# Shaping a Minibinder for a 4-Vinyl Reductase Domain Protein

The target was a 4-vinyl reductase (4VR) domain-containing protein from an Acidobacteriota bacterium, and the sequence used may represent one domain of it.

Target sequence: MSDLRIGRFLVAGLHQAIAELLPDRLEFYESWLSVTGLREGTIGIAPLMAALSFLRMEGEMYSRVTTRAGEYAAEWTVNGLPSLQKRLIVALPVRMRARLALRTVRQLVNATYSESRAIVRLHKDASASVDLRGSPFCRVRDASPRPLCDFYAAAIARVLQRFHVPADLHVDSCRAASRGEGCLLSVMVRVLPEGEPAPAP

The binding site lay mainly on target helices, with neighboring loops and a strand, and presented both hydrophobic and positively charged side chains. The binder was a 77-residue miniprotein.

Starting sequence: MSLSGITALLSAVIDLYIKMLEPDDDDEQIVEDFRGYIRMLLKKYQPGMSEKEVNAYTKKHGDKLAKRIAEKRAANQ

Backbone model:
């Protein structure tokens, strides 16, 4: 048994996104993302890496599938939080919401793979950085012509949306496309003019 | 919103921040943001409160959060 664990939301998100966007290819991908393995939580790193290597060969669909999978993972993560906690966070000013939303992002990343982590910094000017380390999406033999971290970019964007944090997200660099140690994302939170009321409970 | 209602809300926010506090959070920034939130609530819901009263109330509840943060940091060493 491997000491490395793949979180259910990552593999279930991929499976659901493939079923939605590449239904004619689903049976092929179920060779690694088997229904039994998804149900039992036994899909490990080796079959995941195989599925991802084939998915990268789907061209433009790689980005669309991994984006959609990230959205599913974010929705399931936020839906799993206590309802009262979510309502309290949404009622806070945008800077305070952003901090707590980014904490939720860190929890999501940590849960997707035992070697994945997010190093999050929220600055006084409402900019934030998310340094993703250990991403299975970006472990490639040959350098990619483009970033491959769409899963996490989409998950981050969706968590921010769910907590009503208006922000612009940009992938600044990616281990798959450069020699860096991880994937760096910028989050520019749009702060509302002073005096805007918090949403009523 | 009454002042007692605001106090109850602030207690819930303090509890949430303590629950979600991380080792490398900027504690001073957290407390400063919280003080700003208190002032915003008082301006909106307690407009008749004097500047002196606002400052005292904000200090009182901001210090509660700062103390709770310090206690959690000490417990986690």
């Amino acid at each position: 048994m491997s000491d490395l664990r793949i979180g259910r939301f990552l593999v279930a998100g991929l499976h659901q996104a493939i079923a939605e966007l590449l239904p004619d290819r689903l049976e092929f991908y179920e060779s690694w993302l088997s229904v039994t393995g998804l149900r039992e939580g036994t899909i490990g790193i080796a079959p995941l890496m195989a599925a991802l290597s084939f998915l990268r060969m789907e061209g433009e669909m790689y980005s669309r599938v991994t984006t959609r999978a990230g959205e599913y993972a974010a929705e399931w993560t936020v839906n799993g939080l206590p309802s009262l906690q979510k309502r309290l966070i949404v009622a806070l000013p945008v800077r305070m919401r952003a901090r707590l939303a980014l904490r939720t992002v860190r929890q999501l990343v940590n849960a997707t793979y035992s070697e994945s982590r997010a190093i999050v910094r929220l600055h006084k000017d409402a900019s934030a950085s998310v340094d993703l380390r250990g991403s299975p999406f970006c472990r490639v033999r040959d350098a990619s012509p483009r970033p491959l971290c769409d899963f996490y970019a989409a998950a981050i964007a969706r968590v921010l949306q769910r907590f009503h944090v208006p922000a612009d997200l940009h992938v600044d660099s990616c281990r798959a496309a450069s020699r860096g140690e991880g994937c760096l994302l910028s989050v520019m939170v749009r702060v509302l003019p002073e005096g805007e009321p918090a949403p009523a409970p | 919103m009454s002042l007692s209602g605001i106090t109850a809300l602030l207690s819930a926010v303090i509890d949430l921040y303590i629950k979600m506090l991380e080792p490398d959070d900027d504690d001073e920034q957290i407390v400063e943001d919280f003080r700003g939130y208190i002032r915003m609530l008082l301006k909106k819901y307690q407009p008749g409160m004097s500047e002196k009263e606002v400052n005292a109330y904000t200090k009182k509840h901001g210090d509660k959060l700062a103390k709770r943060i310090a206690e959690k940091r000490a417990a986690n060493q």

In the starting model, the binder's first helix laid V13, L16, Y17 and M20 across a target surface that included L88, L92, M96 and L100. An acidic binder loop carrying E22, D24 and D25 faced target arginines, and the second helix contributed I30, D33 and Y37.

All structures and binding effects described here were computed, not measured in a laboratory. Each round tested one or two replacements in the best binder so far, called the parent.

## The first helix and the acidic loop

Round 1 introduced S11A, which left predicted binding essentially unchanged. Neither serine nor alanine at this first-helix position made a lasting contact with the target, so removing the hydroxyl cost nothing at the interface. The starting design remained the parent.

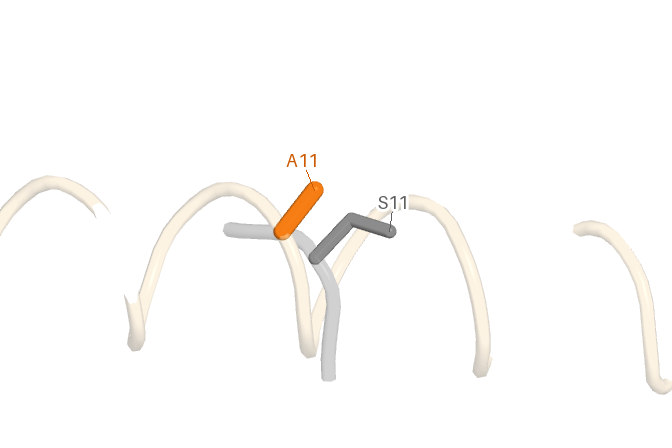
The S11A replacement, with no target residue near enough to draw; close-ups show old side chains in gray, new ones in orange and target residues in blue. These views use one predicted model apiece and draw its polar contacts as dashes; the text follows the consensus of the predictions, so the two can differ.

Round 2 combined D25E in the loop with Q29M in the second helix, and the pair was predicted to boost binding. Binder D25 had formed a salt bridge with target R99. The longer glutamate kept it and also paired with and lay against target R103, which lost its salt bridge to binder E22. Meanwhile, Q29 had only grazed target R99 and K124, whereas methionine settled against H123 and K124. Either the longer reach of the acid or the added nonpolar packing could have helped, and this round alone could not separate them. Both replacements were carried forward.

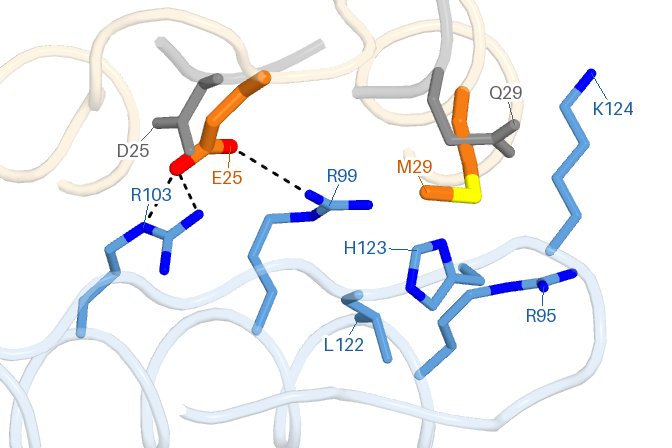
The D25E and Q29M replacements with target R95, R99, R103, L122, H123 and K124.

In round 3, Y17Q in the first helix was predicted to strengthen binding. The tyrosine had rested on target M96, R99 and L100 and donated a hydrogen bond to the M96 backbone. Glutamine exchanged these contacts for hydrogen bonding to R99, including through backbone, while binder D33 gained packing against target M96. A smaller polar residue may have suited the neighborhood of the arginine better than a bulky ring. This variant became the parent.

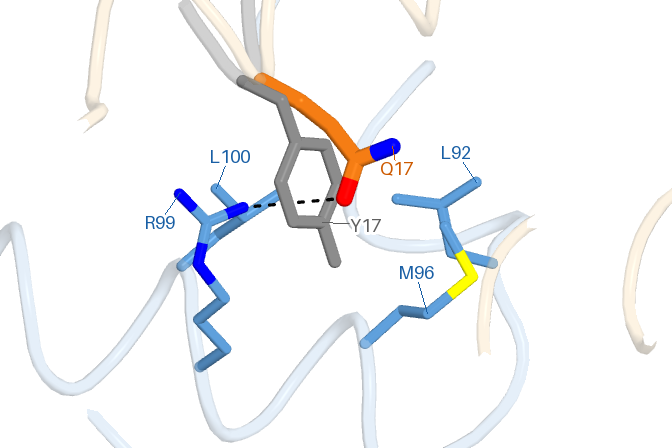
The Y17Q replacement with target L92, M96, R99 and L100.

## The second helix and the target's arginines

Round 4 tested I30Y, and predicted binding was much weaker. Isoleucine had packed against target R99. Tyrosine did so too, and added packing and a hydrogen bond with R103, which also gained a backbone hydrogen bond from binder M20. However, binder Q17 lost its backbone hydrogen bond to R99, and E25 no longer lay against R103. The large ring probably disturbed its neighbors' arrangement around the arginines, showing how new contacts can come at a net cost. The parent was kept.

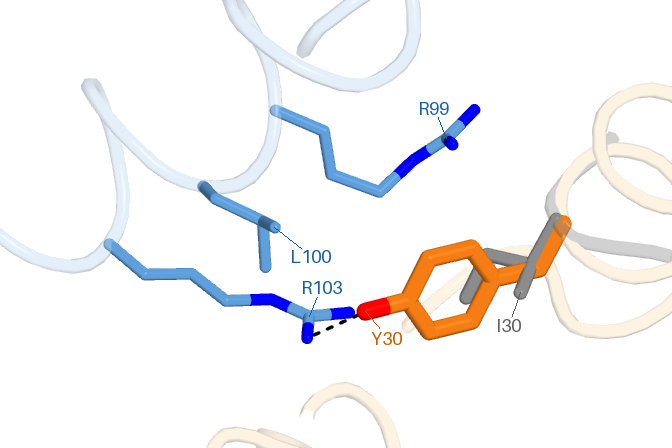
The I30Y replacement with target R99, L100 and R103.

Round 5 paired D26Y in the loop with Y37P in the second helix, producing a large predicted loss. In the parent, D26 only skimmed target K124, while Y37 covered target L92, P93 and M96. The variant could not be placed reliably on the target, so its contacts were unknown. Proline removes the aromatic surface and tends to break helices, making it a plausible cause, although D26Y could not be excluded. Neither replacement was retained.

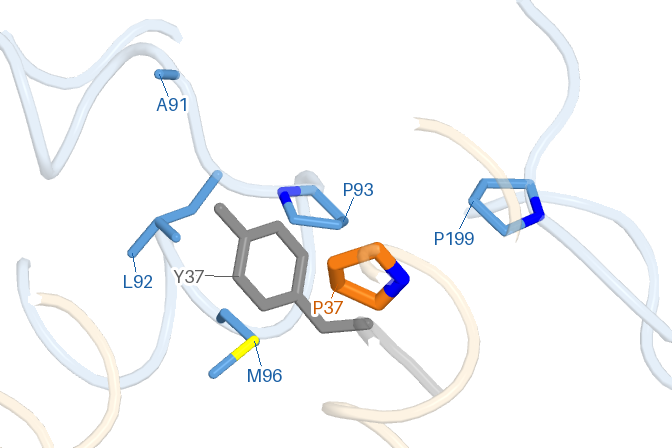
The Y37P replacement with target A91, L92, P93, M96 and P199.

With I30M in round 6, predicted binding stayed about level. Methionine reached both target R99 and R103. Binder Q17 and M20 gained backbone hydrogen bonds to R103, Q17 lost its bonds to R99, and binder D33 traded packing on target M96 for a salt bridge with R99. These changes apparently balanced, perhaps because a flexible chain could adapt where the rigid tyrosine ring could not. The parent kept I30.

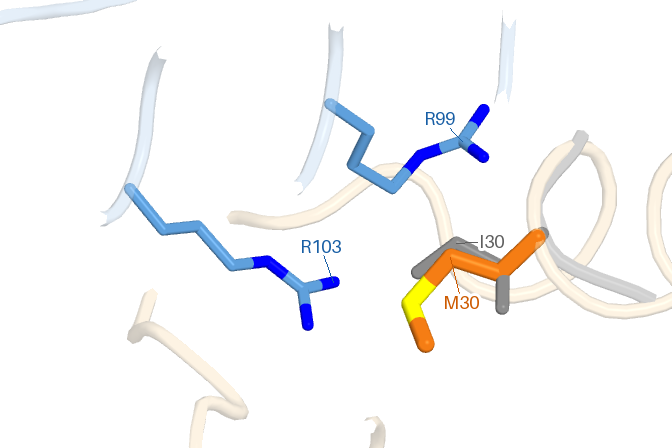
The I30M replacement with target R99 and R103.

Round 7 restored the original loop residue through E25D, with no appreciable change in predicted binding. Aspartate still formed salt bridges with target R99 and R103, although it leaned against R99 instead of R103. Either acid therefore served in this background, which suggested that Q29M had supplied much of the gain in round 2. E25 stayed in the parent.

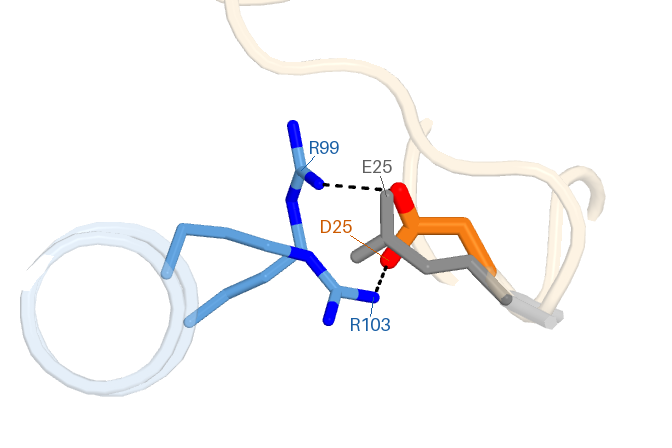
The E25D replacement with target R99 and R103.

## The two helices and the hydrophobic surface

Round 8 made the first-helix replacement M20N, which was predicted to be neutral for binding. Asparagine preserved methionine's packing against target L100 and R103 and added backbone hydrogen bonds to R99 and R103, while binder E25 lost its packing on R103. The polar contacts may have offset that loss and the smaller hydrophobic surface. The replacement was not adopted.

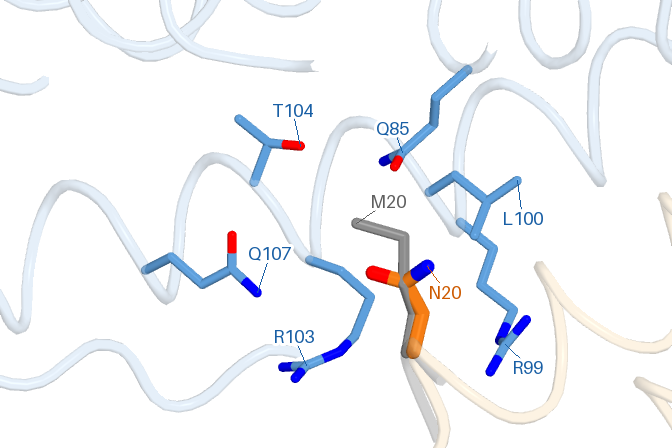
The M20N replacement with target Q85, R99, L100, R103, T104 and Q107.

In round 9, A12K had little effect on predicted binding. Alanine at this first-helix position only brushed target L88, and lysine did no more. The position seemed peripheral enough to accept a long, charged side chain without benefit or penalty, and the parent was unchanged.

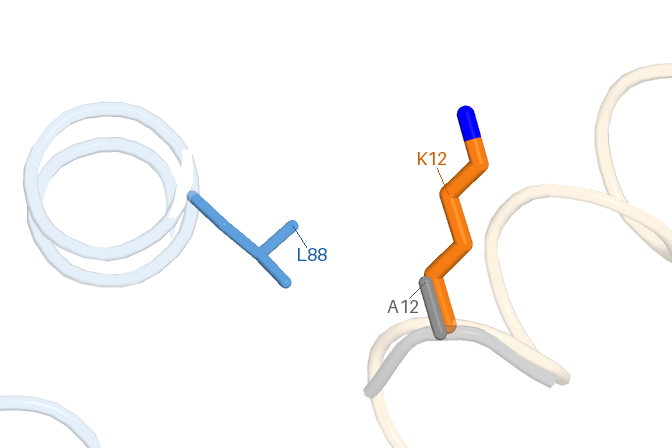
The A12K replacement with target L88.

Round 10 brought L9I and V13T into the first helix, and predicted binding was comparable to the parent's. Position 9 lost its faint contact with target L88. Valine 13 had packed against target L88 and L92, whereas the similarly shaped but more polar threonine made only glancing contact with these and M96. This portion of the helix appeared to tolerate looser packing. Neither replacement was carried forward.

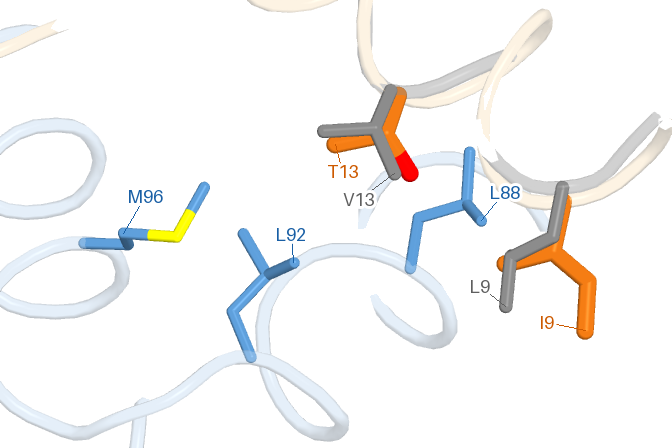
The L9I and V13T replacements with target L88, L92 and M96.

Round 11 introduced Y37D, which was predicted to destabilize the complex. Aspartate gave up the tyrosine's contacts with target L92 and P93, formed salt bridges with R95 and R99, and lay against M96 and R99. The binder shifted on the target. Its L9 met target L92, its Q17 moved from R99 to L100 and R103, and its K19 lost a hydrogen bond to target Q85. The new charge pairs apparently could not substitute for an aromatic ring on the hydrophobic patch, an interpretation also consistent with round 5. Y37 was retained.

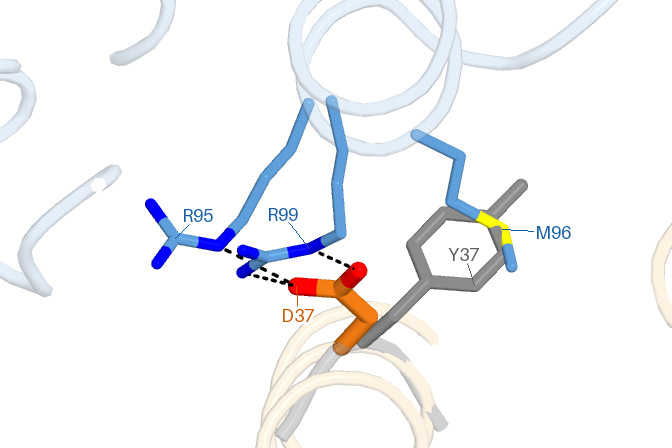
The Y37D replacement with target R95, M96 and R99, the old binder superimposed on the new pose.

Round 12 combined L16M in the first helix with D33E in the second, and together they were predicted to diminish binding sharply. Leucine had nestled among target Q85, L88, I89 and L100, and methionine kept all but L100. Glutamate retained the salt bridge to target R95 and added one to R99, but packed against R95 instead of M96. Binder Q17 switched its hydrogen bonding from R99 to R103, M20 gained a backbone bond to R103, and M29 lost contact with target L122. Poorer hydrophobic fit or rearrangement around the arginines could have been responsible, so neither replacement could be blamed alone. Both were discarded.

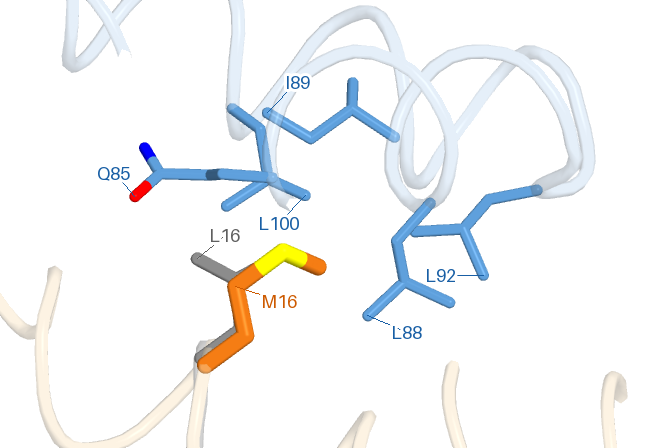
The L16M replacement with target Q85, L88, I89, L92 and L100.

## The loop and its flanking helices

In round 13, the loop replacement E22G gave a predicted gain in binding. Glutamate had rested against target R103, although their salt bridge had disappeared in round 2. Glycine scarcely contacted the arginine, but nearby binder M20 gained a backbone hydrogen bond to it. Glycine permits backbone conformations unavailable to other residues and may have let the loop settle more comfortably. The M20 bond was unlikely to be the whole explanation, since it had also appeared in variants that fared no better or much worse. The G22 variant became the parent.

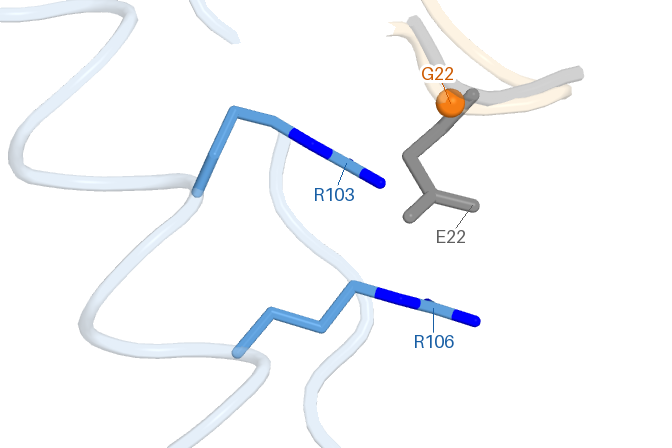
The E22G replacement with target R103 and R106.

Round 14 joined D26A with I30T and was predicted to weaken binding greatly. No dependable pose emerged from which to read new contacts. Threonine may have been too small and polar to replace isoleucine against the aliphatic stem of target R99. Yet both variants that replaced binder D26 had lacked a reliable pose, so this aspartate might have supported the loop despite its marginal contact with target K124. The parent kept both residues.

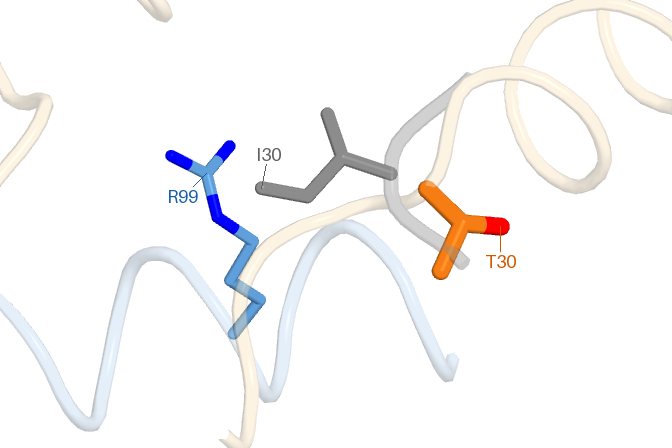
The I30T replacement with target R99, the variant superimposed on the earlier design's pose.

Round 15 tested D24A in the loop, and predicted binding held steady. Although D24 had formed a salt bridge with target R121 in the starting design, it made only slight contact in the parent, as did alanine. Its charge seemed dispensable by this stage, but the replacement offered no advantage and was set aside.

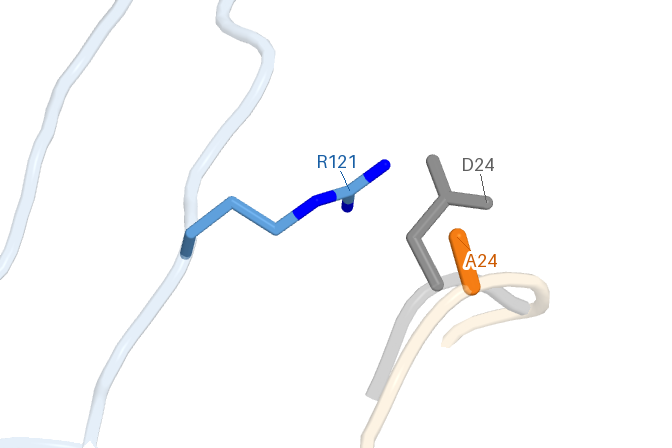
The D24A replacement with target R121.

In round 16, Q17S was predicted neither to strengthen nor to weaken binding appreciably. Serine reproduced glutamine's hydrogen bonding with target R99, and binder V13 gained packing against target L88. Together with round 3, this suggested that position 17 suited a polar residue smaller than tyrosine, with exact length mattering little. Q17 remained.

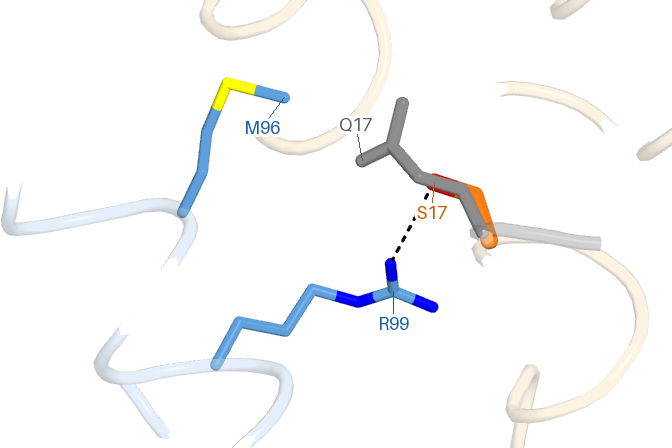
The Q17S replacement with target M96 and R99.

Round 17 introduced K44R in the second helix, leaving predicted binding much as it was. The replacement conserved the positive charge, and neither side chain engaged the target consistently. The parent was retained.

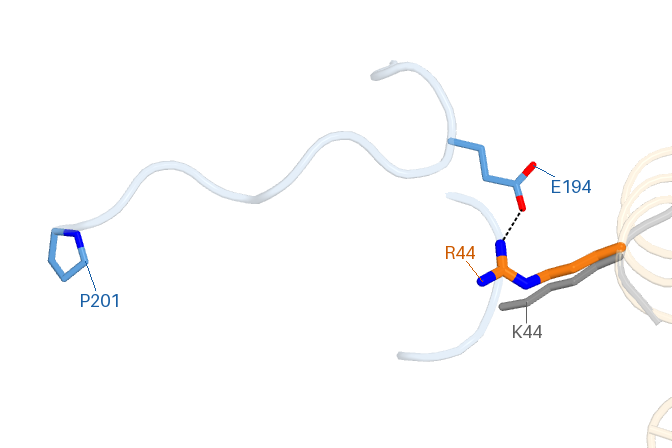
The K44R replacement with target E194 and P201.

## The interface as a whole

The best design was the parent established in round 13, carrying Y17Q, E22G, D25E and Q29M. Its predicted binding was far stronger than that of the starting design, and its interface was modelled with confidence.

Final sequence: MSLSGITALLSAVIDLQIKMLGPDEDDEMIVEDFRGYIRMLLKKYQPGMSEKEVNAYTKKHGDKLAKRIAEKRAANQ

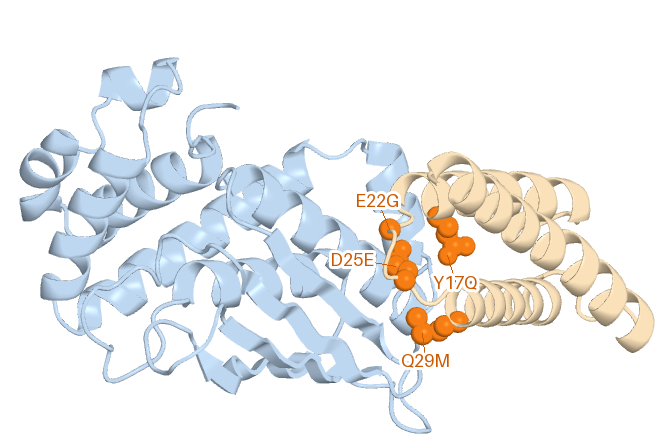
The final complex, with the target in pale blue, the binder in pale orange and side chains that differ from the start as orange spheres.

The predictions favored a binder that covered the target's hydrophobic surface while offering polar partners to its basic residues. Leucine at binder position 16 lay against target L88, I89 and L100, tyrosine at 37 covered L92, P93 and M96, and methionine at 29 reached R95 and the stretch from L122 to K124. Binder V13 and M40 added packing on target L92 and P93, respectively.

Around target R99 and R103, the favored binder residues were glutamine or serine at 17, methionine or asparagine at 20, glycine at 22, either acid at 25, and isoleucine or methionine at 30. Binder D33 and E32 paired with target R95 and K124, respectively, and binder K19 hydrogen-bonded to target Q85.

The predictions argued against tyrosine at 17 or 30 and aspartate at 37. They also disfavored D26Y with Y37P, L16M with D33E, and D26A with I30T, although these were judged only as pairs. Additional salt bridges or hydrogen bonds were no assurance of stronger predicted binding when established packing was lost along the way.